Interviewer: What makes this patch of the target, the HTH gntR-type domain-containing protein from *Dactylosporangium siamense*, a hard surface to bind?

Designer: It mixes chemistries. The end of a helix puts arginines beside an aspartate, so a charge that suits one neighbor can offend the next. Alongside lie a strand with a greasy face and a loop rich in proline with an acid in it. An antibody has to satisfy all three at once. Structures and outcomes here are all computed, not measured, so any binding effect is a forecast that may be mistaken.

Interviewer: These are the sequences we start from.
Target: MSLHIYLAGMVDPDGPIPVYVQIADIIQQRIEAGELQPNRPIPSELALQQEFGVARGTARRAVELLRDRGLVFTVPQRGTFVVDGPPRHQ
Starting antibody, HC then LC: VH: QVQLQESGPGLVKPSQTLSLSCTVSGGSITTSGRRWSWIRQYPGKGLEWIGYITYDGYTRYNPSLKSRITISQHTSENQFSLKLNSVTVADTAVYYCARAKLGSYGTSYLDIWGQGTMVTVSS VL: QSVLTQPPSASGSPGQSVTISCTGTSSNIGRGNSVSWYQHHPGKAPKLIISEVSKRPSGVPDRFSGSKSGNTASLTVSGLQAEDEAEYYCSSTTRYTPTVFGGGTKLTVL

Predicted complex (target, then binder):
Amino acid sequence: MSLHIYLAGMVDPDGPIPVYVQIADIIQQRIEAGELQPNRPIPSELALQQEFGVARGTARRAVELLRDRGLVFTVPQRGTFVVDGPPRHQ
Amino acid sequence: QVQLQESGPGLVKPSQTLSLSCTVSGGSITTSGRRWSWIRQYPGKGLEWIGYITYDGYTRYNPSLKSRITISQHTSENQFSLKLNSVTVADTAVYYCARAKLGSYGTSYLDIWGQGTMVTVSS
Amino acid sequence: QSVLTQPPSASGSPGQSVTISCTGTSSNIGRGNSVSWYQHHPGKAPKLIISEVSKRPSGVPDRFSGSKSGNTASLTVSGLQAEDEAEYYCSSTTRYTPTVFGGGTKLTVL
């Protein structure tokens, strides 16, 4: 387990930033780093609960924020996927 | 019920910064599922999306204007703002603030608009 | 130049139907339910009349309808009334492209 992956998976429940915002920021960083690829799923709400030790509502709210930011989109009954940004070969 | 109103100077000199505010009433800019947007309309017609801010402060800008735009939120005043640096006569337009709601599969639409404010860039 | 192409004008007599086209590409209009239509009377705020190709917001009369085929969206106004005289803009927002607009169509009621 690399140090940066472990630190990136940690949230601070006692800080001024809401935990669901911290989760959304972590997932955004994984998208930007290429760890989560365009048109591929992000972790499910259940997987996010397990990874970050948070309630279902907190994981759901993080995914809602990622959608608000335009970073992911949800396909009902299939999952939530990384937005395929402007094609590189526009 | 939700209403948006633009405010700011109607005349700006070239090379200066255009600054506008949008006041939201009848609802909160901290509501999720919304993108608080700026759009402008050139003389004659022609609409151009400028950018948006989400309730948590995340911004997305039109690439053609990105280097000159700052959109900010002012949650205590229930406002969001636009700054456009280094303006020229080409920036003369009616500026609208608007609320976008999310549709399916990464789509969105502008369900509530302000009335618009005319900004003229002239010496 | 606007990204989406609309005719600059359209007209019809009271009680008739008029259709306004909006043509884009497979990256915008052609993708999903990306299309919205706005009605703009001079001096007033623009008003959303169609979202997601064909959905009418509450309070929009059912004589307004939207559709698309391929990369062309259409707004149809049936039972044309004097208050429908306005400028109409199409728009598209997708996961690929931020919001883009048509150039607008001036609808005249004869």
How does this antibody sit on the site?

Designer: In the model, HC R35 and HC Y52 hydrogen-bond through their side chains to the backbone of the target's helix end, R67 to R69. HC D56 forms a salt bridge with target R69. HC Y105 rests on target V75 and P76, while LC R95 and LC Y96 cover the strand and the loop around target D84.

Interviewer: For binding to the target, is the HC R34I, R35K, T54Y, G106F variant an upgrade or a downgrade?

Designer: A downgrade, and a large one, by prediction. The parent sequence stays. HC R35 holds the backbone of target R67 and D68, and T54 touches D68; R34 and G106 make only slight contact. The variant has no reliable modelled placement. Lysine keeps the charge at 35 but has fewer hydrogen-bonding groups than arginine, which may matter, though four mutations together can't be separated.

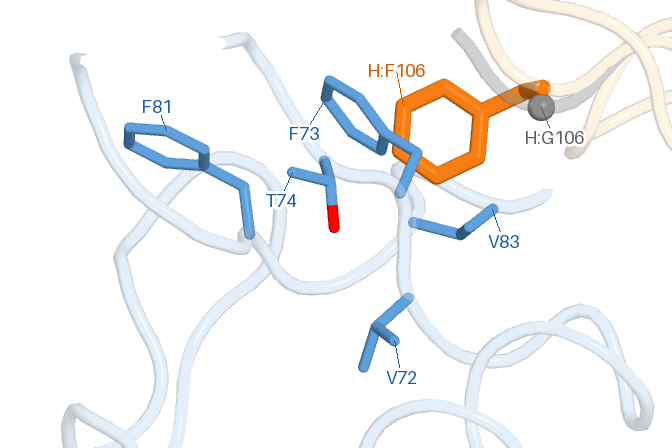
HC G106F laid onto the earlier pose near target F73 and V83, with the old side chain gray, the new one orange and the target's residues blue. These views use one predicted model apiece and draw its polar contacts as dashes; some don't hold up in repeat predictions, and the text doesn't count them.

Interviewer: Is HC T54I with S104D an upgrade?

Designer: Yes, a predicted upgrade, and both mutations carry forward into the parent sequence. HC T54 touches target D68; I54 touches D68 and R69. A larger greasy side chain probably covers more of the helix end. HC D104 has no steady contact, and HC Y55 loses its contacts with target Y20, so the gain belongs to the pair.

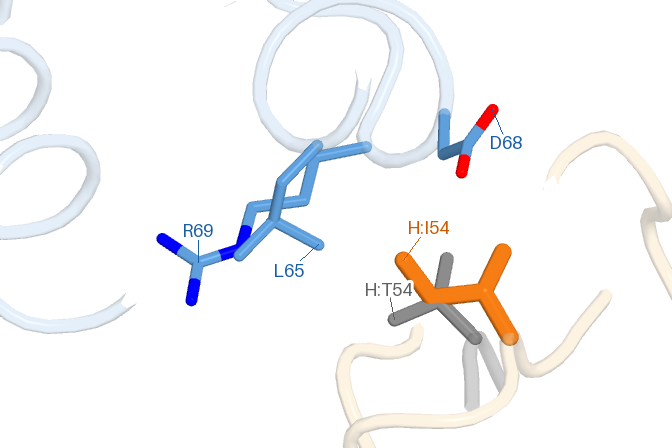
HC T54I beside target L65, D68 and R69.

Interviewer: A basic question: what does HC R35Y do to affinity for the target?

Designer: It reduces it greatly, according to the prediction, so the parent sequence is unchanged. HC R35 hydrogen-bonds to the backbone of target R67 and D68, and the model can't place the tyrosine variant with confidence. Tyrosine lacks arginine's charge and has fewer hydrogen-bonding groups, a likely reason for the loss. This time the mutation stands alone.

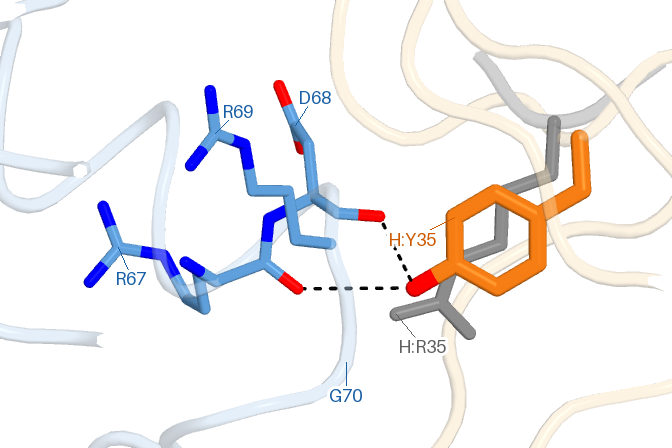
HC R35Y near target R67, D68, R69 and G70.

Interviewer: Is HC G106Y likely to hurt the interaction with the target?

Designer: No, the interaction is expected to stay about the same, and the parent sequence stands. HC Y106 gains a contact with target F73, where glycine had almost none. But its neighbors shift: HC Y105 trades target P76 for F73, LC R95 trades F73 for D84, and LC Y96 trades D84 for G85. The new aromatic contact seems to be offset by that reshuffling.

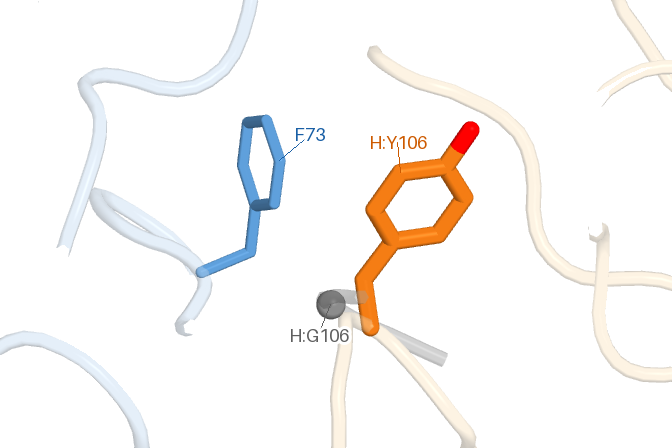
HC G106Y facing target F73.

Interviewer: Briefly: LC T97M with P98R, and binding?

Designer: No real effect predicted, so the pair isn't kept. LC T97 has no steady contact, while M97 reaches target G70 and V83. LC R98 touches nothing steadily, as P98 did. Methionine is greasy and suits V83, yet the added contact doesn't show up as a gain.

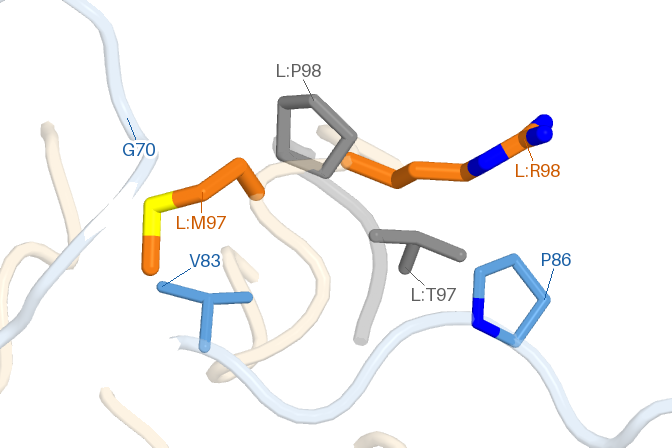
LC T97M and P98R near target G70, V83 and P86.

Interviewer: Does the HC D56F, Y105N variant lose or gain affinity relative to the parent sequence?

Designer: It loses a great deal of affinity in the prediction, and the parent sequence holds. HC D56 pairs with target R69 and lies against L65; HC Y105 covers V75 and P76. No dependable pose emerges for the variant. Phenylalanine can't replace aspartate's negative charge, a plausible cause, but the smaller, polar N105 may share the blame.

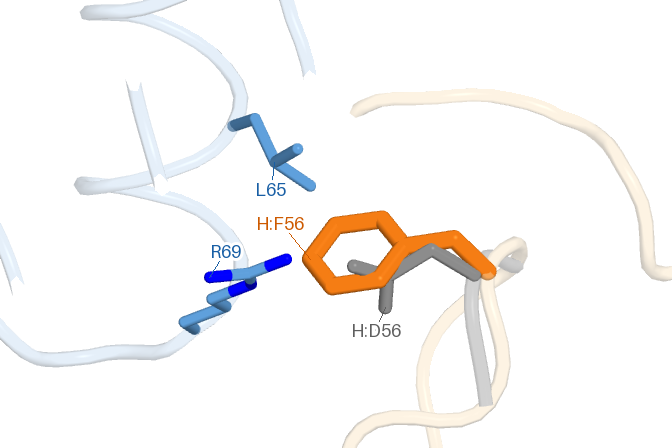
HC D56F laid onto the earlier pose beside target L65 and R69.

Interviewer: For binding, is HC I54N, R60D, Y105M, G106D an upgrade or a downgrade?

Designer: A downgrade, by prediction, and none of the four is kept. HC N54 and M105 keep only faint contacts where I54 and Y105 had firm ones, and D106 adds little. HC R60 gives up its hydrogen bond to the backbone of target G70, though D60 forms a salt bridge with target R88. HC Y55 gains hydrogen bonds to target R61 and D68, but HC G33, R35 and Y52 lose some or all of theirs. The new charge pair probably doesn't repay those losses.

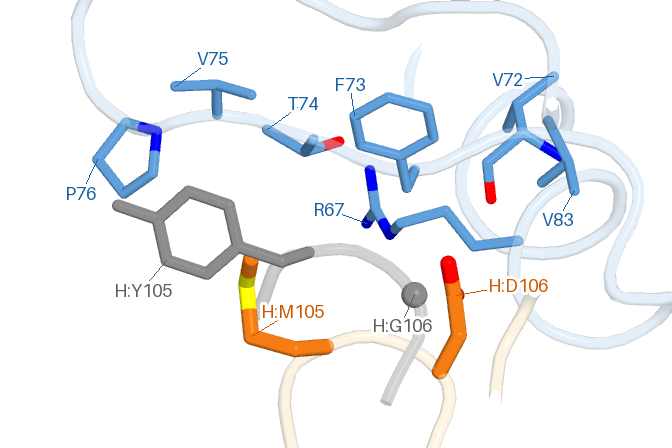
HC Y105M and G106D near target F73, T74, V75 and P76.

Interviewer: Is LC N28D an upgrade?

Designer: No, more of a sidegrade in the prediction, and it isn't adopted. Neither LC N28 nor D28 has a steady contact with the target. A new negative charge that far from the surface would be expected to matter little.

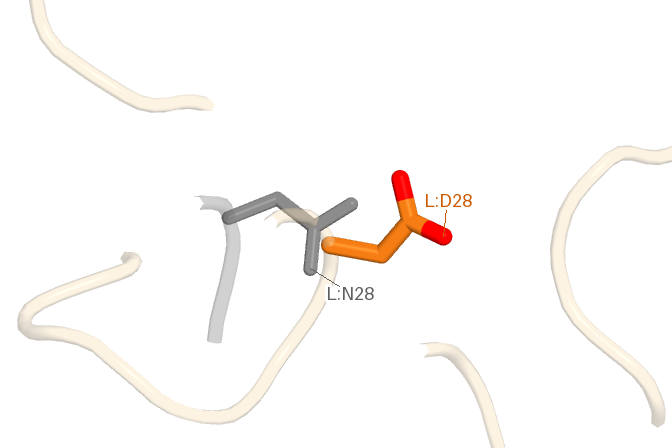
LC N28D, with no target residue close enough to be drawn.

Interviewer: What does HC G33K, D56Q, R60N with LC R95Y do to affinity?

Designer: It is predicted to reduce it sharply, so the parent sequence stays. Four contacts are at stake: HC G33's backbone hydrogen bond to target D68, D56's salt bridge with R69, R60's hydrogen bond to the backbone of G70, and LC R95's contact with F73. The variant's pose is too uncertain to read. Glutamine is polar but uncharged, so losing the salt bridge may contribute; the set doesn't isolate it.

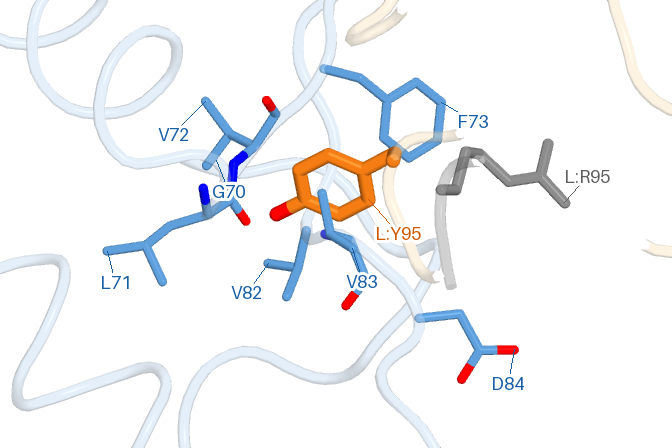
LC R95Y laid onto the earlier pose near target F73, V83 and D84.

Interviewer: Is HC D56Y likely to hurt the interaction with the target?

Designer: Yes, it likely hurts it badly, and the parent sequence keeps D56. Here the mutation is alone. HC D56 pairs with target R69 and touches L65, whereas the model finds no trustworthy arrangement for Y56. Tyrosine offers an aromatic ring but no negative charge for the arginine, the probable problem.

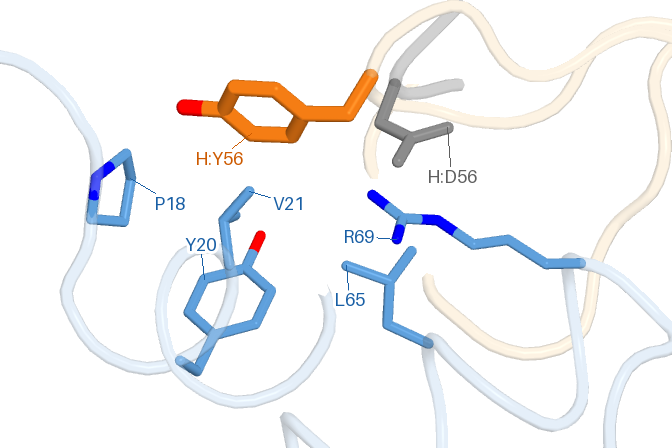
HC D56Y near target Y20, L65 and R69.

Interviewer: Briefly: HC I54A with D56N, and binding?

Designer: Predicted to impair it severely; neither mutation is kept. HC I54 covers target D68 and R69, and D56 pairs with R69. The variant's placement is unreliable. Asparagine is close to aspartate in size but uncharged, which again points to the charge, though the smaller A54 could also cost something.

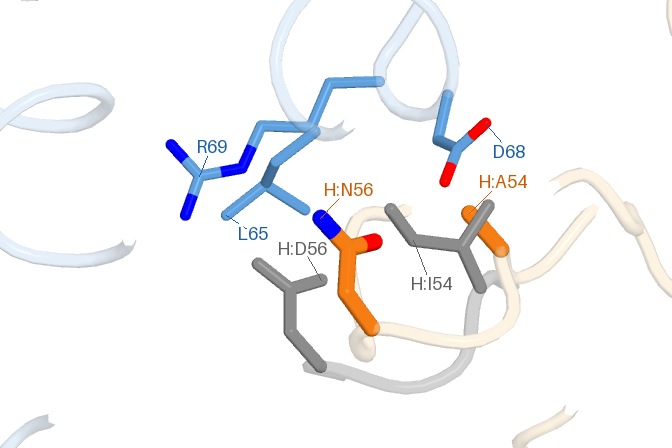
HC I54A and D56N laid onto the earlier pose beside target L65, D68 and R69.

Interviewer: Does the HC Y105E variant lose or gain affinity relative to the parent sequence?

Designer: Neither, as far as the prediction can tell, and the parent sequence keeps Y105. HC Y105 touches target V75 and P76; E105 keeps V75 and lets P76 go. The contacts don't explain why an acid does as well as an aromatic ring here. By itself, this mutation seems tolerated.

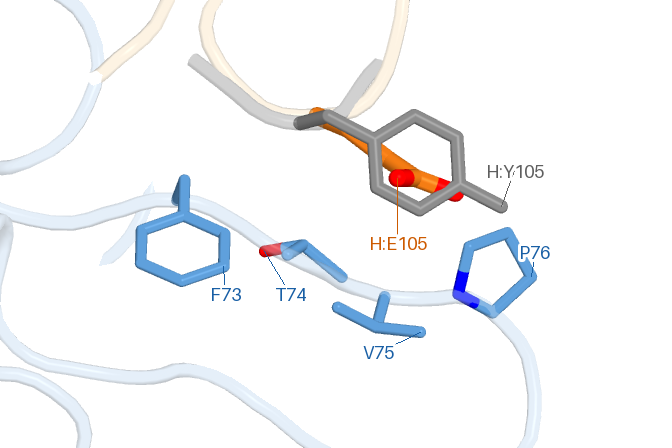
HC Y105E near target F73, T74, V75 and P76.

Interviewer: For binding, is HC I54R an upgrade or a downgrade?

Designer: A large downgrade in the prediction, so I54 remains. Isoleucine lies against target D68 and R69, and the arginine variant can't be placed with confidence. Target D68 might welcome a positive charge, but R69 would repel it, and the greasy contact is lost. That is the likelier reading.

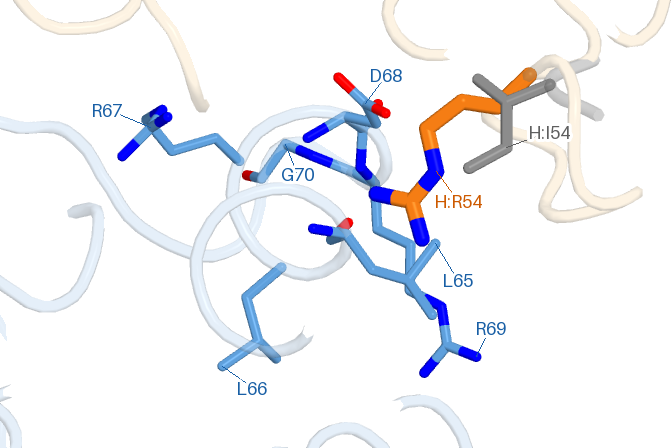
HC I54R laid onto the earlier pose near target D68 and R69.

Interviewer: Is HC L102V with LC I29V, T97M, P98R an upgrade?

Designer: Yes, a predicted upgrade, and all four mutations join the parent sequence. HC V102 has a lighter hold on target R67 and D68 than L102 had. LC M97 reaches target G70 and V83, while LC V29 and R98 have no steady contact. Elsewhere, HC D104 meets P76, and LC Y96 adds G85 and P86. The 97 and 98 pair is neutral in the earlier background, so the gain may need the other changes, but nothing isolates them.

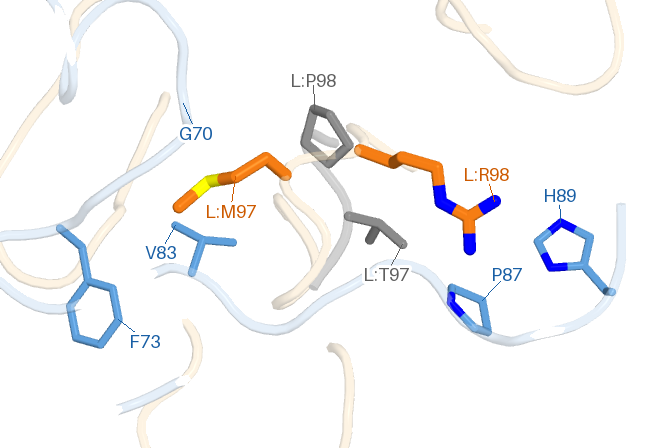
LC T97M and P98R near target G70, F73, V83 and P87.

Interviewer: What does HC Y52H, I54R, Y58D, V102H do to affinity?

Designer: It reduces it greatly, by prediction, and the parent sequence is unchanged. HC Y52 hydrogen-bonds to the backbone of target R69, Y58 and I54 lie against R69, and V102 makes light contact. None of the replacements has a reliable pose. I54R is also predicted to be very damaging alone, so it may well contribute; the other three can't be judged.

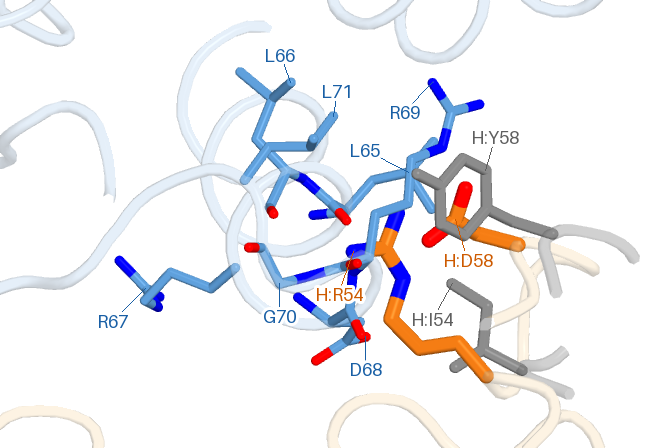
HC I54R and Y58D laid onto the earlier pose near target D68, R69 and G70.

Interviewer: Is LC G32P likely to hurt the interaction with the target?

Designer: No, it should actually help, and by a large margin in the prediction. P32 enters the parent sequence. Neither LC G32 nor P32 touches the target steadily, so any benefit is indirect. Proline is stiffer than glycine and may steady the loop. LC M97 swaps target G70 for F73, and HC Y55 regains a hydrogen bond to Y20.

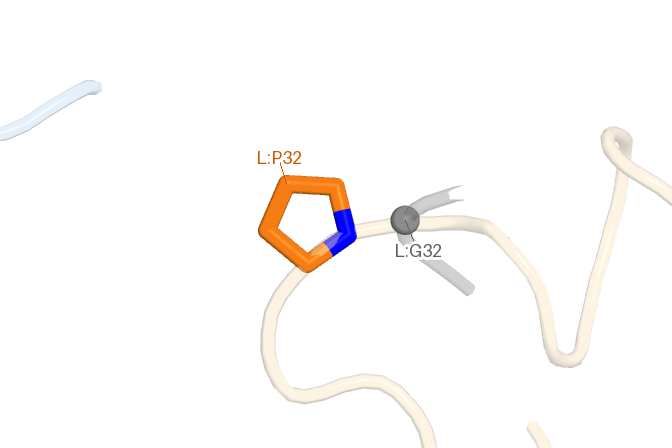
LC G32P, with no target residue close enough to be drawn.

Interviewer: Briefly: HC Y105T with LC Y96N, and binding?

Designer: Predicted to impair it severely, so both tyrosines stay. HC Y105 has a backbone-to-backbone hydrogen bond with target T74 and covers V75 and P76; T105 touches only T74. LC Y96 spans target D84 to P87, while N96 makes only faint contact there. Some new contacts appear, including HC Y58 with R88. Losing two aromatic rings probably outweighs them, but the two mutations can't be told apart.

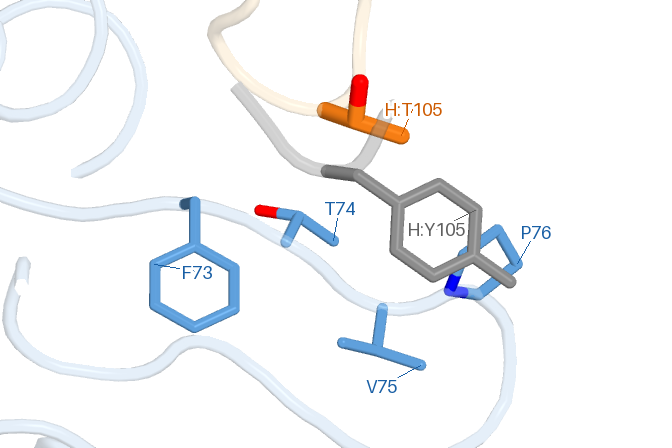
HC Y105T near target F73, T74, V75 and P76.

Interviewer: Does the HC Y58L variant lose or gain affinity relative to the parent sequence?

Designer: It loses a great deal in the prediction, and Y58 stays. Both side chains lie against target R69, so the contact list alone doesn't explain the drop. Leucine lacks tyrosine's aromatic ring and hydroxyl, and an arginine may well favor that ring.

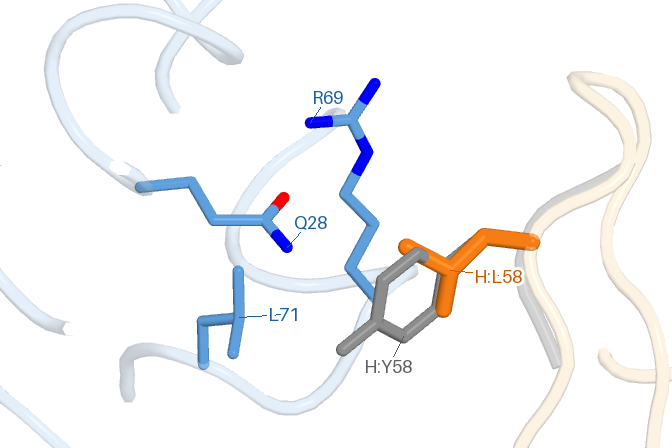
HC Y58L near target Q28, R69 and L71.

Interviewer: Which sequence ends up best?

Designer: The parent sequence that includes LC G32P. It also carries HC T54I, L102V and S104D, and LC I29V, T97M and P98R. It is predicted to bind far better than the start.
Final antibody, HC then LC: VH: QVQLQESGPGLVKPSQTLSLSCTVSGGSITTSGRRWSWIRQYPGKGLEWIGYIIYDGYTRYNPSLKSRITISQHTSENQFSLKLNSVTVADTAVYYCARAKVGDYGTSYLDIWGQGTMVTVSS VL: QSVLTQPPSASGSPGQSVTISCTGTSSNVGRPNSVSWYQHHPGKAPKLIISEVSKRPSGVPDRFSGSKSGNTASLTVSGLQAEDEAEYYCSSTTRYMRTVFGGGTKLTVL

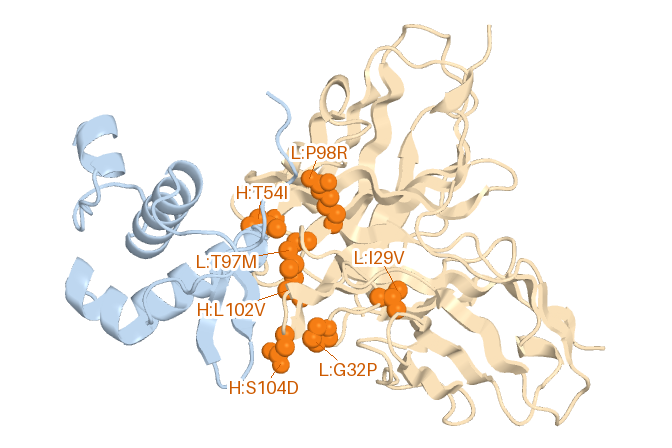
The whole final complex, target pale blue and antibody pale orange, with the side chains that differ from the start as orange spheres.

Interviewer: So what does this target want from a binder?

Designer: The predictions favor a heavy chain that grips the helix end. Keep arginine at HC 35 for the backbone of target R67 and D68, a negative charge at HC 56 for R69, and tyrosine at HC 58 against R69. Single mutations at all three are predicted to be very costly. At HC 54, favor a compact greasy side chain and avoid arginine; the polar, smaller and aromatic alternatives appear only in losing combinations.

HC G33, Y52 and R60 also hold the helix end and the start of the next loop, but they are tested only in groups, so keeping them is the cautious choice. HC 105 is more forgiving: glutamate alone is neutral, though other replacements sit in losing sets. LC Y96 suits the proline-rich loop, and LC M97 suits the greasy strand, with less certainty about what each contributes. Finally, look beyond direct contacts: the largest gain from a single mutation is predicted for LC G32P, which never touches the target.